User: What is the target, and what is the starting binder?

Reply: The target is a DC1 domain-containing protein from the PACMAD clade of grasses, possibly just one domain of it. The binder is an 85-residue minibinder.

Target: MKMYDDLPAVISHEAHRAHKLKLVTTDGPPFRCDGCMEPGSGQGRRYRCDSCDFDLHTSCAVPEYTLKHPLYGDDLEFQLLHSPLSVDGKFCNACGYATLGFVYQCSRKDNKDLELHPCCAALKMETVLPDGHILQLCKEAKQDCLFCREKGRPLSSSSSSPASKKFWTSFRKEKLWAYQWRCGGSEGYLHVVCMKKIAAQIWEQTYQDSPGGGVVEASVPVMKGMLQGRSSLNSETSAAIAVQGTMDLGATIADVISASMQ

Starting binder: MKIEDKTKNPLTEEEREIVREVLEEVLGEKVFEDKRILRVEYYVFKLYDDEDEEEPDELNVTVVVYYEDDRGNRRFKQYQYYVRL

Folding the sequences together gives this model.
Amino acid sequence: MKMYDDLPAVISHEAHRAHKLKLVTTDGPPFRCDGCMEPGSGQGRRYRCDSCDFDLHTSCAVPEYTLKHPLYGDDLEFQLLHSPLSVDGKFCNACGYATLGFVYQCSRKDNKDLELHPCCAALKMETVLPDGHILQLCKEAKQDCLFCREKGRPLSSSSSSPASKKFWTSFRKEKLWAYQWRCGGSEGYLHVVCMKKIAAQIWEQTYQDSPGGGVVEASVPVMKGMLQGRSSLNSETSAAIAVQGTMDLGATIADVISASMQ
Amino acid sequence: MKIEDKTKNPLTEEEREIVREVLEEVLGEKVFEDKRILRVEYYVFKLYDDEDEEEPDELNVTVVVYYEDDRGNRRFKQYQYYVRL
Repeated sequence: MKMYDDLPAVISHEAHRAHKLKLVTTDGPPFRCDGCMEPGSGQGRRYRCDSCDFDLHTSCAVPEYTLKHPLYGDDLEFQLLHSPLSVDGKFCNACGYATLGFVYQCSRKDNKDLELHPCCAALKMETVLPDGHILQLCKEAKQDCLFCREKGRPLSSSSSSPASKKFWTSFRKEKLWAYQWRCGGSEGYLHVVCMKKIAAQIWEQTYQDSPGGGVVEASVPVMKGMLQGRSSLNSETSAAIAVQGTMDLGATIADVISASMQ
Repeated sequence: MKIEDKTKNPLTEEEREIVREVLEEVLGEKVFEDKRILRVEYYVFKLYDDEDEEEPDELNVTVVVYYEDDRGNRRFKQYQYYVRL
């Protein structure tokens, strides 16, 4: 997905016709985008109304109104919709969360629609990190996700409570997007939804630590907490290796997700 | 506290009962124990195993909680529950 080379300093947006929106840079807590209804980092650029509590991701505020996504090839074209979706409910093909606001929609030949949050559509196809890690966006995880431990449909609860057995994050019949993580001869997969959850916690920790440390420092306790609840007794050596790689990957996850969800 | 149903179609009594259970679970989370909850929104989506069925097999209940944190900032958390019928 392509953005403007220079973002306009002030815009009028039909979703907030009463007031203009200004491009601001902030250093605050995570926010909710009033366009796509997905979270934003709070630490970066966004469009904000001076008079109201109304915020948009840059990708939602100044989008491409039609989109051809590299994962689906040039044959499929998405259209940006600002209206709420049909009563049957639709879910983002990237992250599996409901599409509650702005959404890219593409009709397929088999009568199945594809839908993407604008912020998910803006995820980079590839990121090469300073420490040699490579993240490559894919339409599916070909191995169990490093975090949720499922290939196609995460089954983990978003809550630490045992009573959360009612809560499932599964796409029953669809595959979620994932990044293939690669470092040297090692590889693994992380679902976009898992990365969004991790990023949100790192954003919160960064805000709580302000003005102390940054994203790298905040990522350490977040990743340790998550891995402690998910350790395998059968793979002590593998768990130690995953923890080490995940510490580096935590800051990477926050950076990758923040680029599209500022 | 204001609780708003954002679902476009009317809910059945069974669906309303499930929503009550989901809301109780969400609002019982530790993060909200010492916070002022400003507003709660929820959405109920019906999922079908077979497109020809008239009755849903599963619900997605999406809940958004708006609250005020310790620093006075307006915050939110979003939850999604899948409930098998």

All structures and binding changes here come from computation, not from observation.

User: Where does the binder sit?

Reply: Mostly on target loops, including a hydrophobic patch around Phe91 and Leu100 and an aromatic stretch at Phe167 and Trp168. Target Arg32, Glu204 and Tyr207 add polar contacts. The binder mainly uses three strands and its first helix.

User: Imagine a mutant that differs from the start only by Arg71Ser/Arg84Asp. How does its affinity compare?

Reply: Its predicted affinity is lower. Binder Arg71, in a loop, rests against target Tyr207, while serine finds no lasting partner. On the fourth strand, Asp84 removes a like-charge pairing with target Arg172 and touches Trp168, but binder Tyr82 loses its packing there. The lost packing may outweigh the charge relief. The start remains the parent sequence.

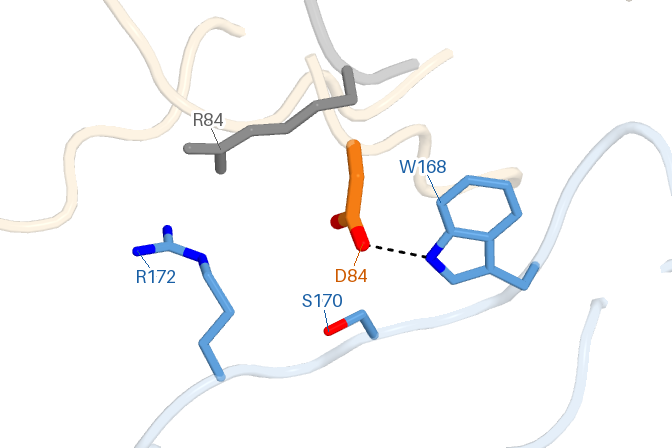
Arg84Asp near target Trp168, Ser170 and Arg172, with the old side chain gray, the new one orange and target residues blue. These views use one predicted model apiece and draw its polar contacts as dashes; the discussion ignores those that don't recur across predictions.

User: If I introduce Glu21Asp/Arg75Lys, what happens to binding?

Reply: Predicted binding drops sharply. On the binder's first helix, the shorter Asp21 loses the salt bridge to target Lys166. On the fourth strand, Lys75 keeps the salt bridge to target Glu204 but leaves Pro29, and binder Arg71 comes off target Tyr207. Both charges are conserved, so reach or shape may matter, though neither swap can be blamed individually.

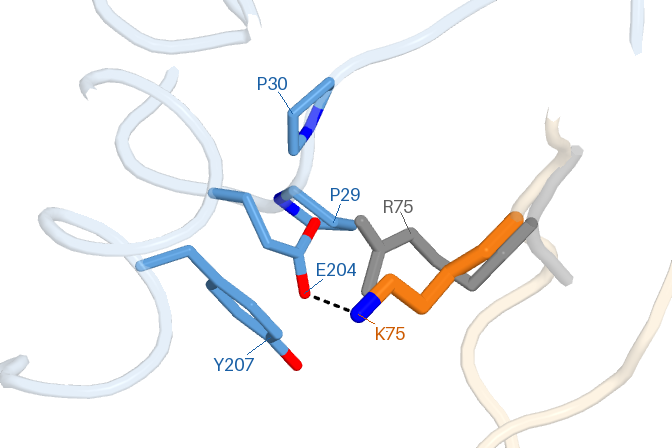
Arg75Lys with target Pro29, Pro30, Glu204 and Tyr207.

User: Does Phe45Trp favour binding or disfavour it?

Reply: It strongly disfavours it in the model. Phe45, on the binder's second strand, nestles against target Gly89, Phe91, Ala98 and Leu100. Tryptophan gives up Phe91 and Ala98 and lies toward Val87 and Asp88 instead. The larger ring probably fits this hydrophobic patch poorly.

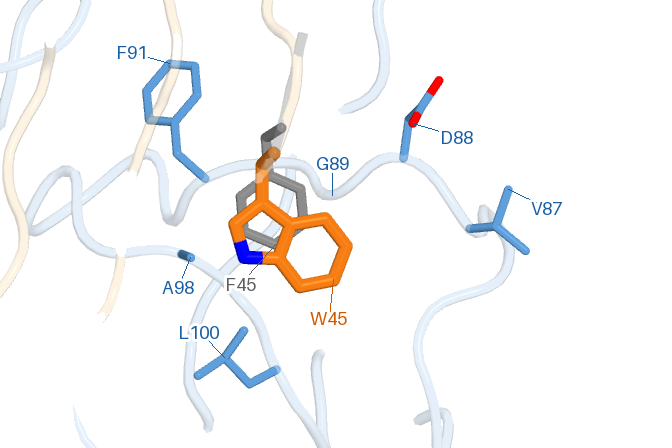
Phe45Trp among target Val87, Asp88, Gly89, Phe91, Ala98 and Leu100.

User: How does the affinity of a Phe76Leu mutant compare?

Reply: It is expected to be much lower. Phe76, on the binder's fourth strand, touches target Phe31, Arg32 and Pro39, while leucine reaches only Arg32. New hydrogen bonds to target Tyr207 and Ser210 elsewhere do not compensate. A flat ring may suit this surface better than a branched side chain.

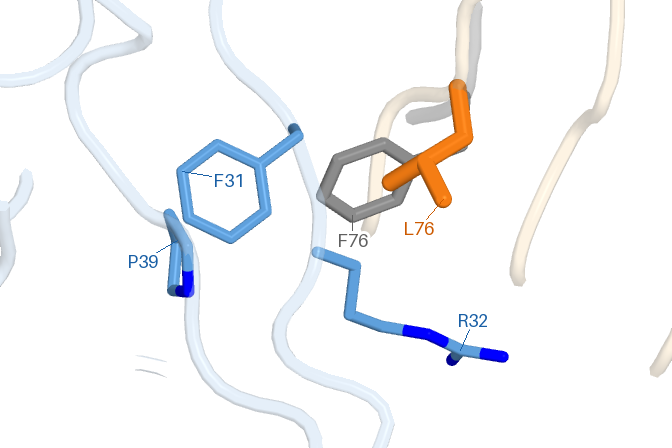
Phe76Leu beside target Phe31, Arg32 and Pro39.

User: What happens to binding with Gln78Arg?

Reply: Predicted binding increases. Gln78, also on the fourth strand, only grazes the target. Arginine forms a salt bridge with target Glu38 and leans on Tyr97, while binder Gln80 gains a hydrogen bond to the backbone of target Gly96. These gains apparently outweigh new like-charge pairings near target Lys196 and Arg32. This mutant becomes the parent sequence.

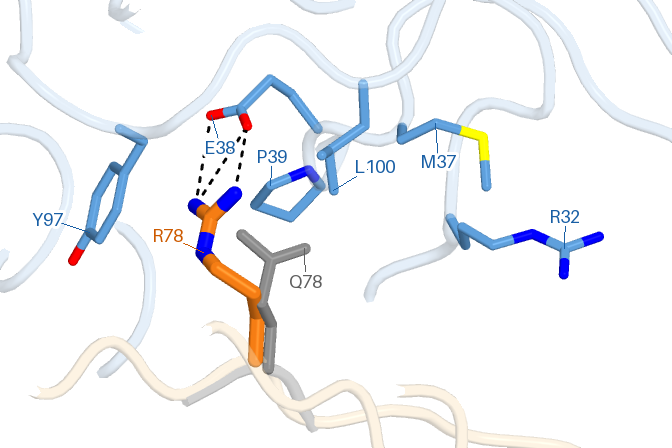
Gln78Arg with target Arg32, Met37, Glu38, Pro39, Tyr97 and Leu100.

User: Does Glu21Leu/Phe76Leu favour binding?

Reply: The prediction strongly disfavours it. Binder Leu21 keeps glutamate's contact with target Phe167 but cannot form its salt bridge to Lys166. Binder Leu76 again misses target Phe31 and Pro39. Phe76Leu was very costly alone in the earlier parent, so it could explain this result.

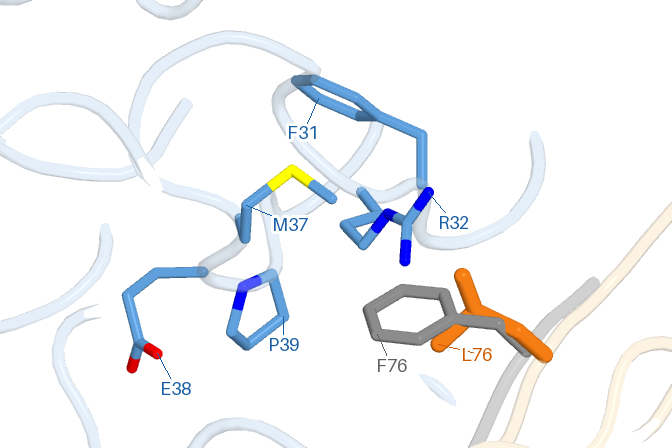
Phe76Leu near target Phe31, Arg32, Met37, Glu38 and Pro39.

User: Suppose the only change to the parent sequence is Arg78Met. How does affinity compare?

Reply: Modelled affinity is lower. Methionine loses the salt bridge to target Glu38 and the packing on Tyr97, merely brushing the surface as glutamine did. Length without charge seems insufficient.

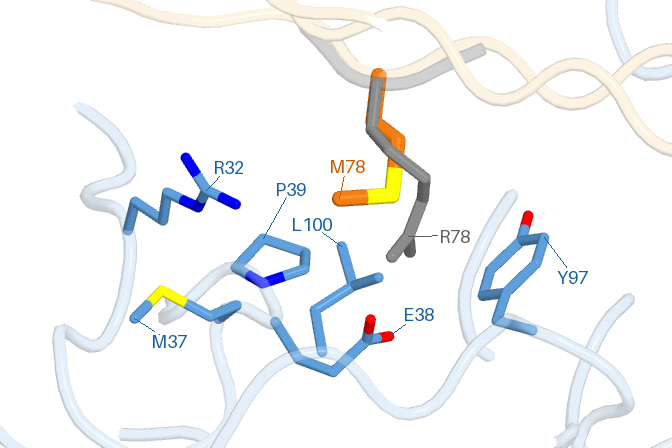
Arg78Met with target Arg32, Met37, Glu38, Pro39, Tyr97 and Leu100.

User: If I introduce Glu21Gln, what happens?

Reply: Predicted binding stays about the same. Binder Gln21 still lies against target Phe167, and the salt bridge to Lys166 disappears. That exposed ion pair appears to contribute little. The parent sequence keeps glutamate.

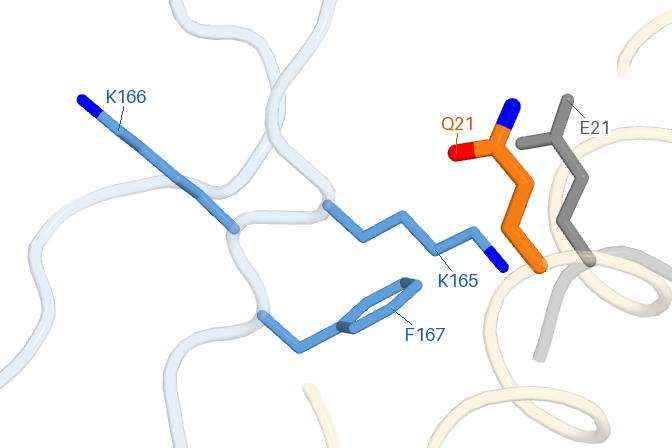
Glu21Gln beside target Lys165, Lys166 and Phe167.

User: Does Tyr66Glu/Tyr82Trp favour binding or disfavour it?

Reply: It favours it, according to the model. On the binder's third strand, Tyr66 packs against and hydrogen-bonds to target Arg32, whereas Glu66 has no steady partner. On the fourth, Tyr82 makes a backbone hydrogen bond with target Trp168 and touches Ser170, Phe171 and Arg172, while Trp82 settles against Phe91 and Phe171.

Binder Tyr81 also gains target Trp168, and binder Arg74 reaches the backbone of target Asp53, although binder Phe76 now touches only Arg32. Better aromatic packing is plausible, but neither swap can take the credit alone. Both enter the parent sequence.

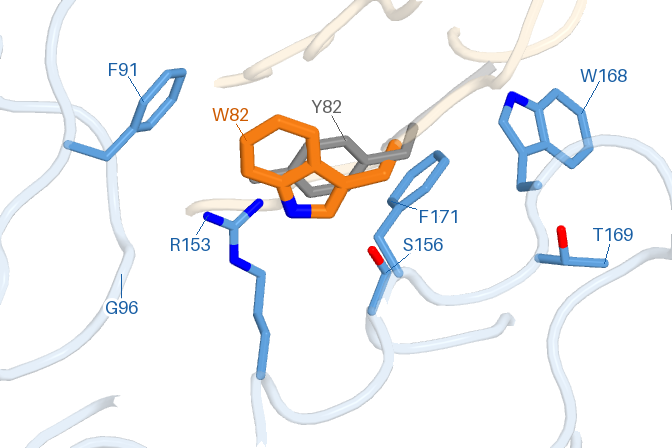
Tyr82Trp with target Phe91, Gly96, Arg153, Ser156, Trp168, Thr169 and Phe171.

User: How does affinity compare with Val64Ile?

Reply: It is predicted to be comparable. In this parent, Val64 on the binder's third strand only skims target Arg32. Isoleucine also skims Leu100, so the extra carbon probably buries little. Valine stays.

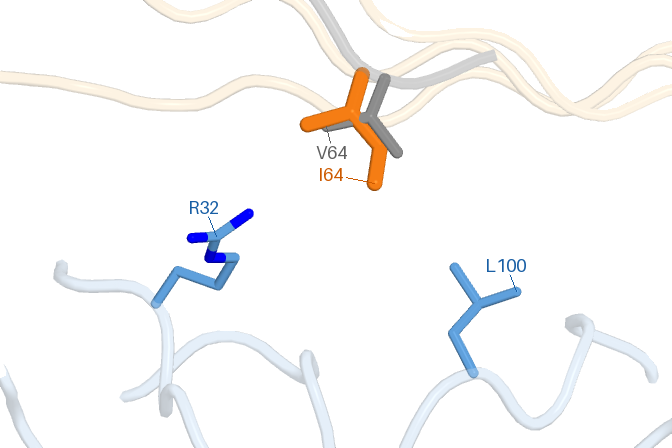
Val64Ile near target Arg32 and Leu100.

User: What happens to binding if I introduce Trp82Met?

Reply: Computed binding stays put, although the binder shifts on the target. Methionine trades contacts with target Phe91 and Phe171 for Trp168 and Arg172, and restores the backbone hydrogen bond with Trp168. Tryptophan is therefore apparently not essential, though the parent sequence retains it.

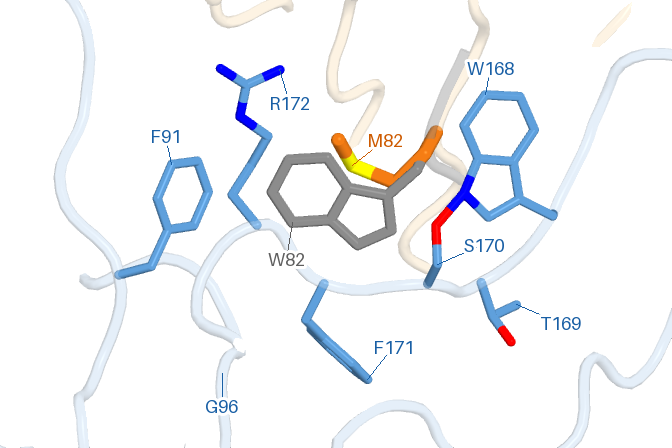
Trp82Met with target Phe91, Gly96, Trp168, Thr169, Ser170, Phe171 and Arg172.

User: Does Phe76Tyr favour binding or disfavour it?

Reply: Neither, the prediction suggests. Both rings rest on target Arg32, and the hydroxyl finds no partner on the target. Together with the leucine mutants, this points to a preference for an aromatic ring. Phenylalanine stays.

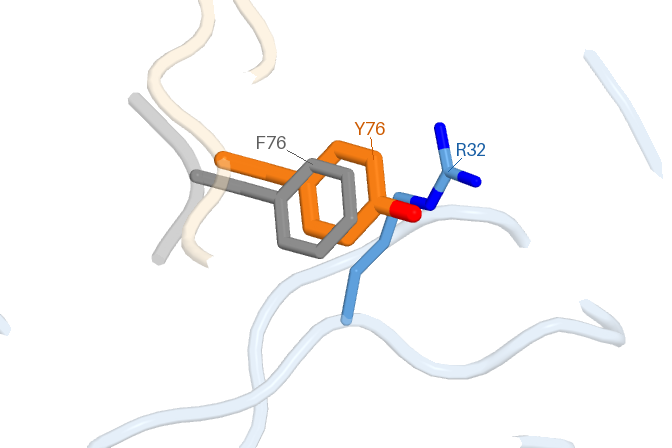
Phe76Tyr against target Arg32.

User: Imagine the parent sequence with Arg78His/Gln80Tyr. How does its affinity compare?

Reply: Expected affinity is lower. Binder His78 reaches target Pro39 and the Met37 backbone but gives up Glu38 and Tyr97. Binder Tyr80 keeps glutamine's packing on target Tyr97, but exchanges hydrogen bonds to the Gly96 and Ala98 backbones for ones to Ser157. Binder Tyr81 and Trp82 each lose an aromatic contact too. Losing the salt bridge fits the methionine result, but the two swaps' shares are unknown.

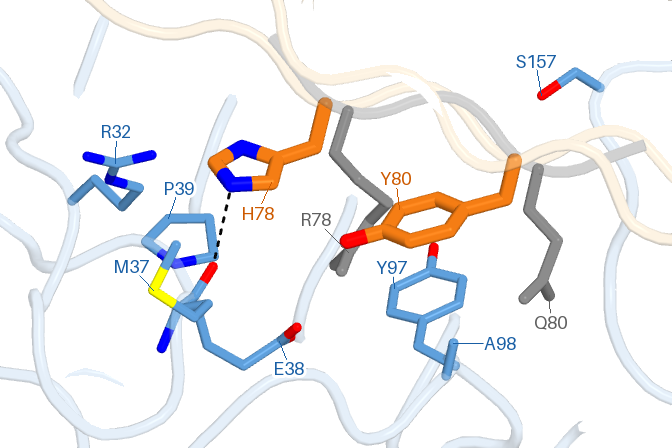
Arg78His and Gln80Tyr with target Arg32, Met37, Glu38, Pro39, Tyr97, Ala98 and Ser157.

User: If I introduce Glu58Trp, what happens to binding?

Reply: Predicted binding is roughly unchanged. Glu58, on the binder's third strand, has no stable target contact in this parent. Tryptophan packs against target Trp168 and Phe171, while binder Tyr81 moves from Trp168 to Phe167. The contacts do not clearly explain why the added packing brings no gain. Glutamate stays.

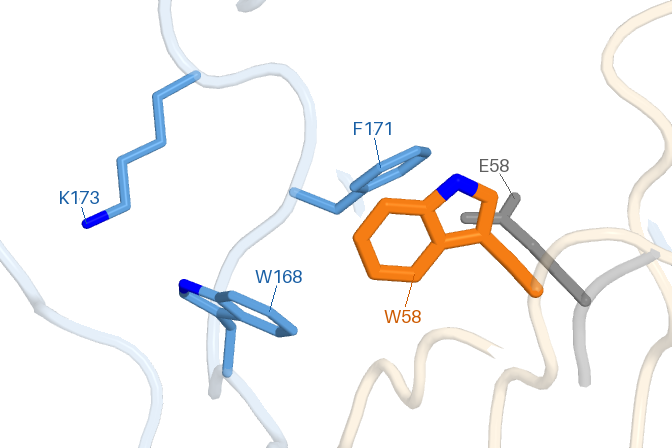
Glu58Trp near target Trp168, Phe171 and Lys173.

User: Which design is best overall?

Reply: The one carrying Tyr66Glu/Gln78Arg/Tyr82Trp. It is predicted to bind far better than the start, and its interface is modelled with confidence.

Final binder: MKIEDKTKNPLTEEEREIVREVLEEVLGEKVFEDKRILRVEYYVFKLYDDEDEEEPDELNVTVVVEYEDDRGNRRFKRYQYWVRL

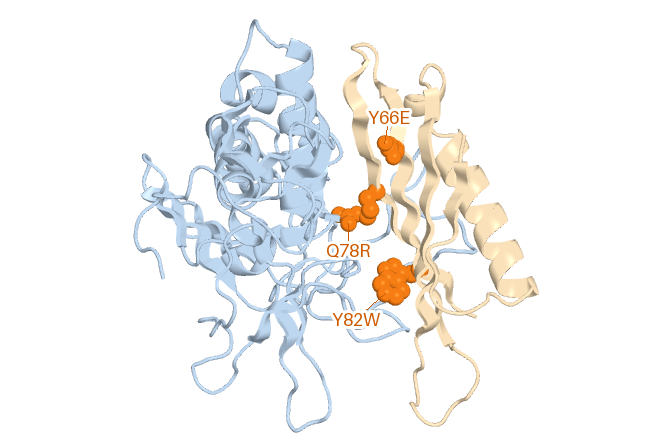
The final complex, with the target pale blue, the binder pale orange and the side chains that differ from the start as orange spheres.

User: So what does this target want from a binder?

Reply: The predictions favour an interface carried by the binder's strands, especially the fourth. The clearest preferences are phenylalanine at 45 on the target's Phe91 and Leu100 patch, an aromatic ring at 76 against target Arg32, and arginine at 78 to pair with target Glu38. At 82, either tryptophan or methionine serves beside the target's aromatic loop, with Glu66 present in both cases.

They also favour keeping binder Arg71 by target Tyr207, Arg75 by Glu204 and Gln80 by the Gly96 and Ala98 backbones, though those positions change only in double mutants. Glutamine at 21, isoleucine at 64 and tryptophan at 58 are tolerated without predicted benefit. The swaps to avoid are tryptophan at 45, leucine at 76 and an uncharged replacement for Arg78.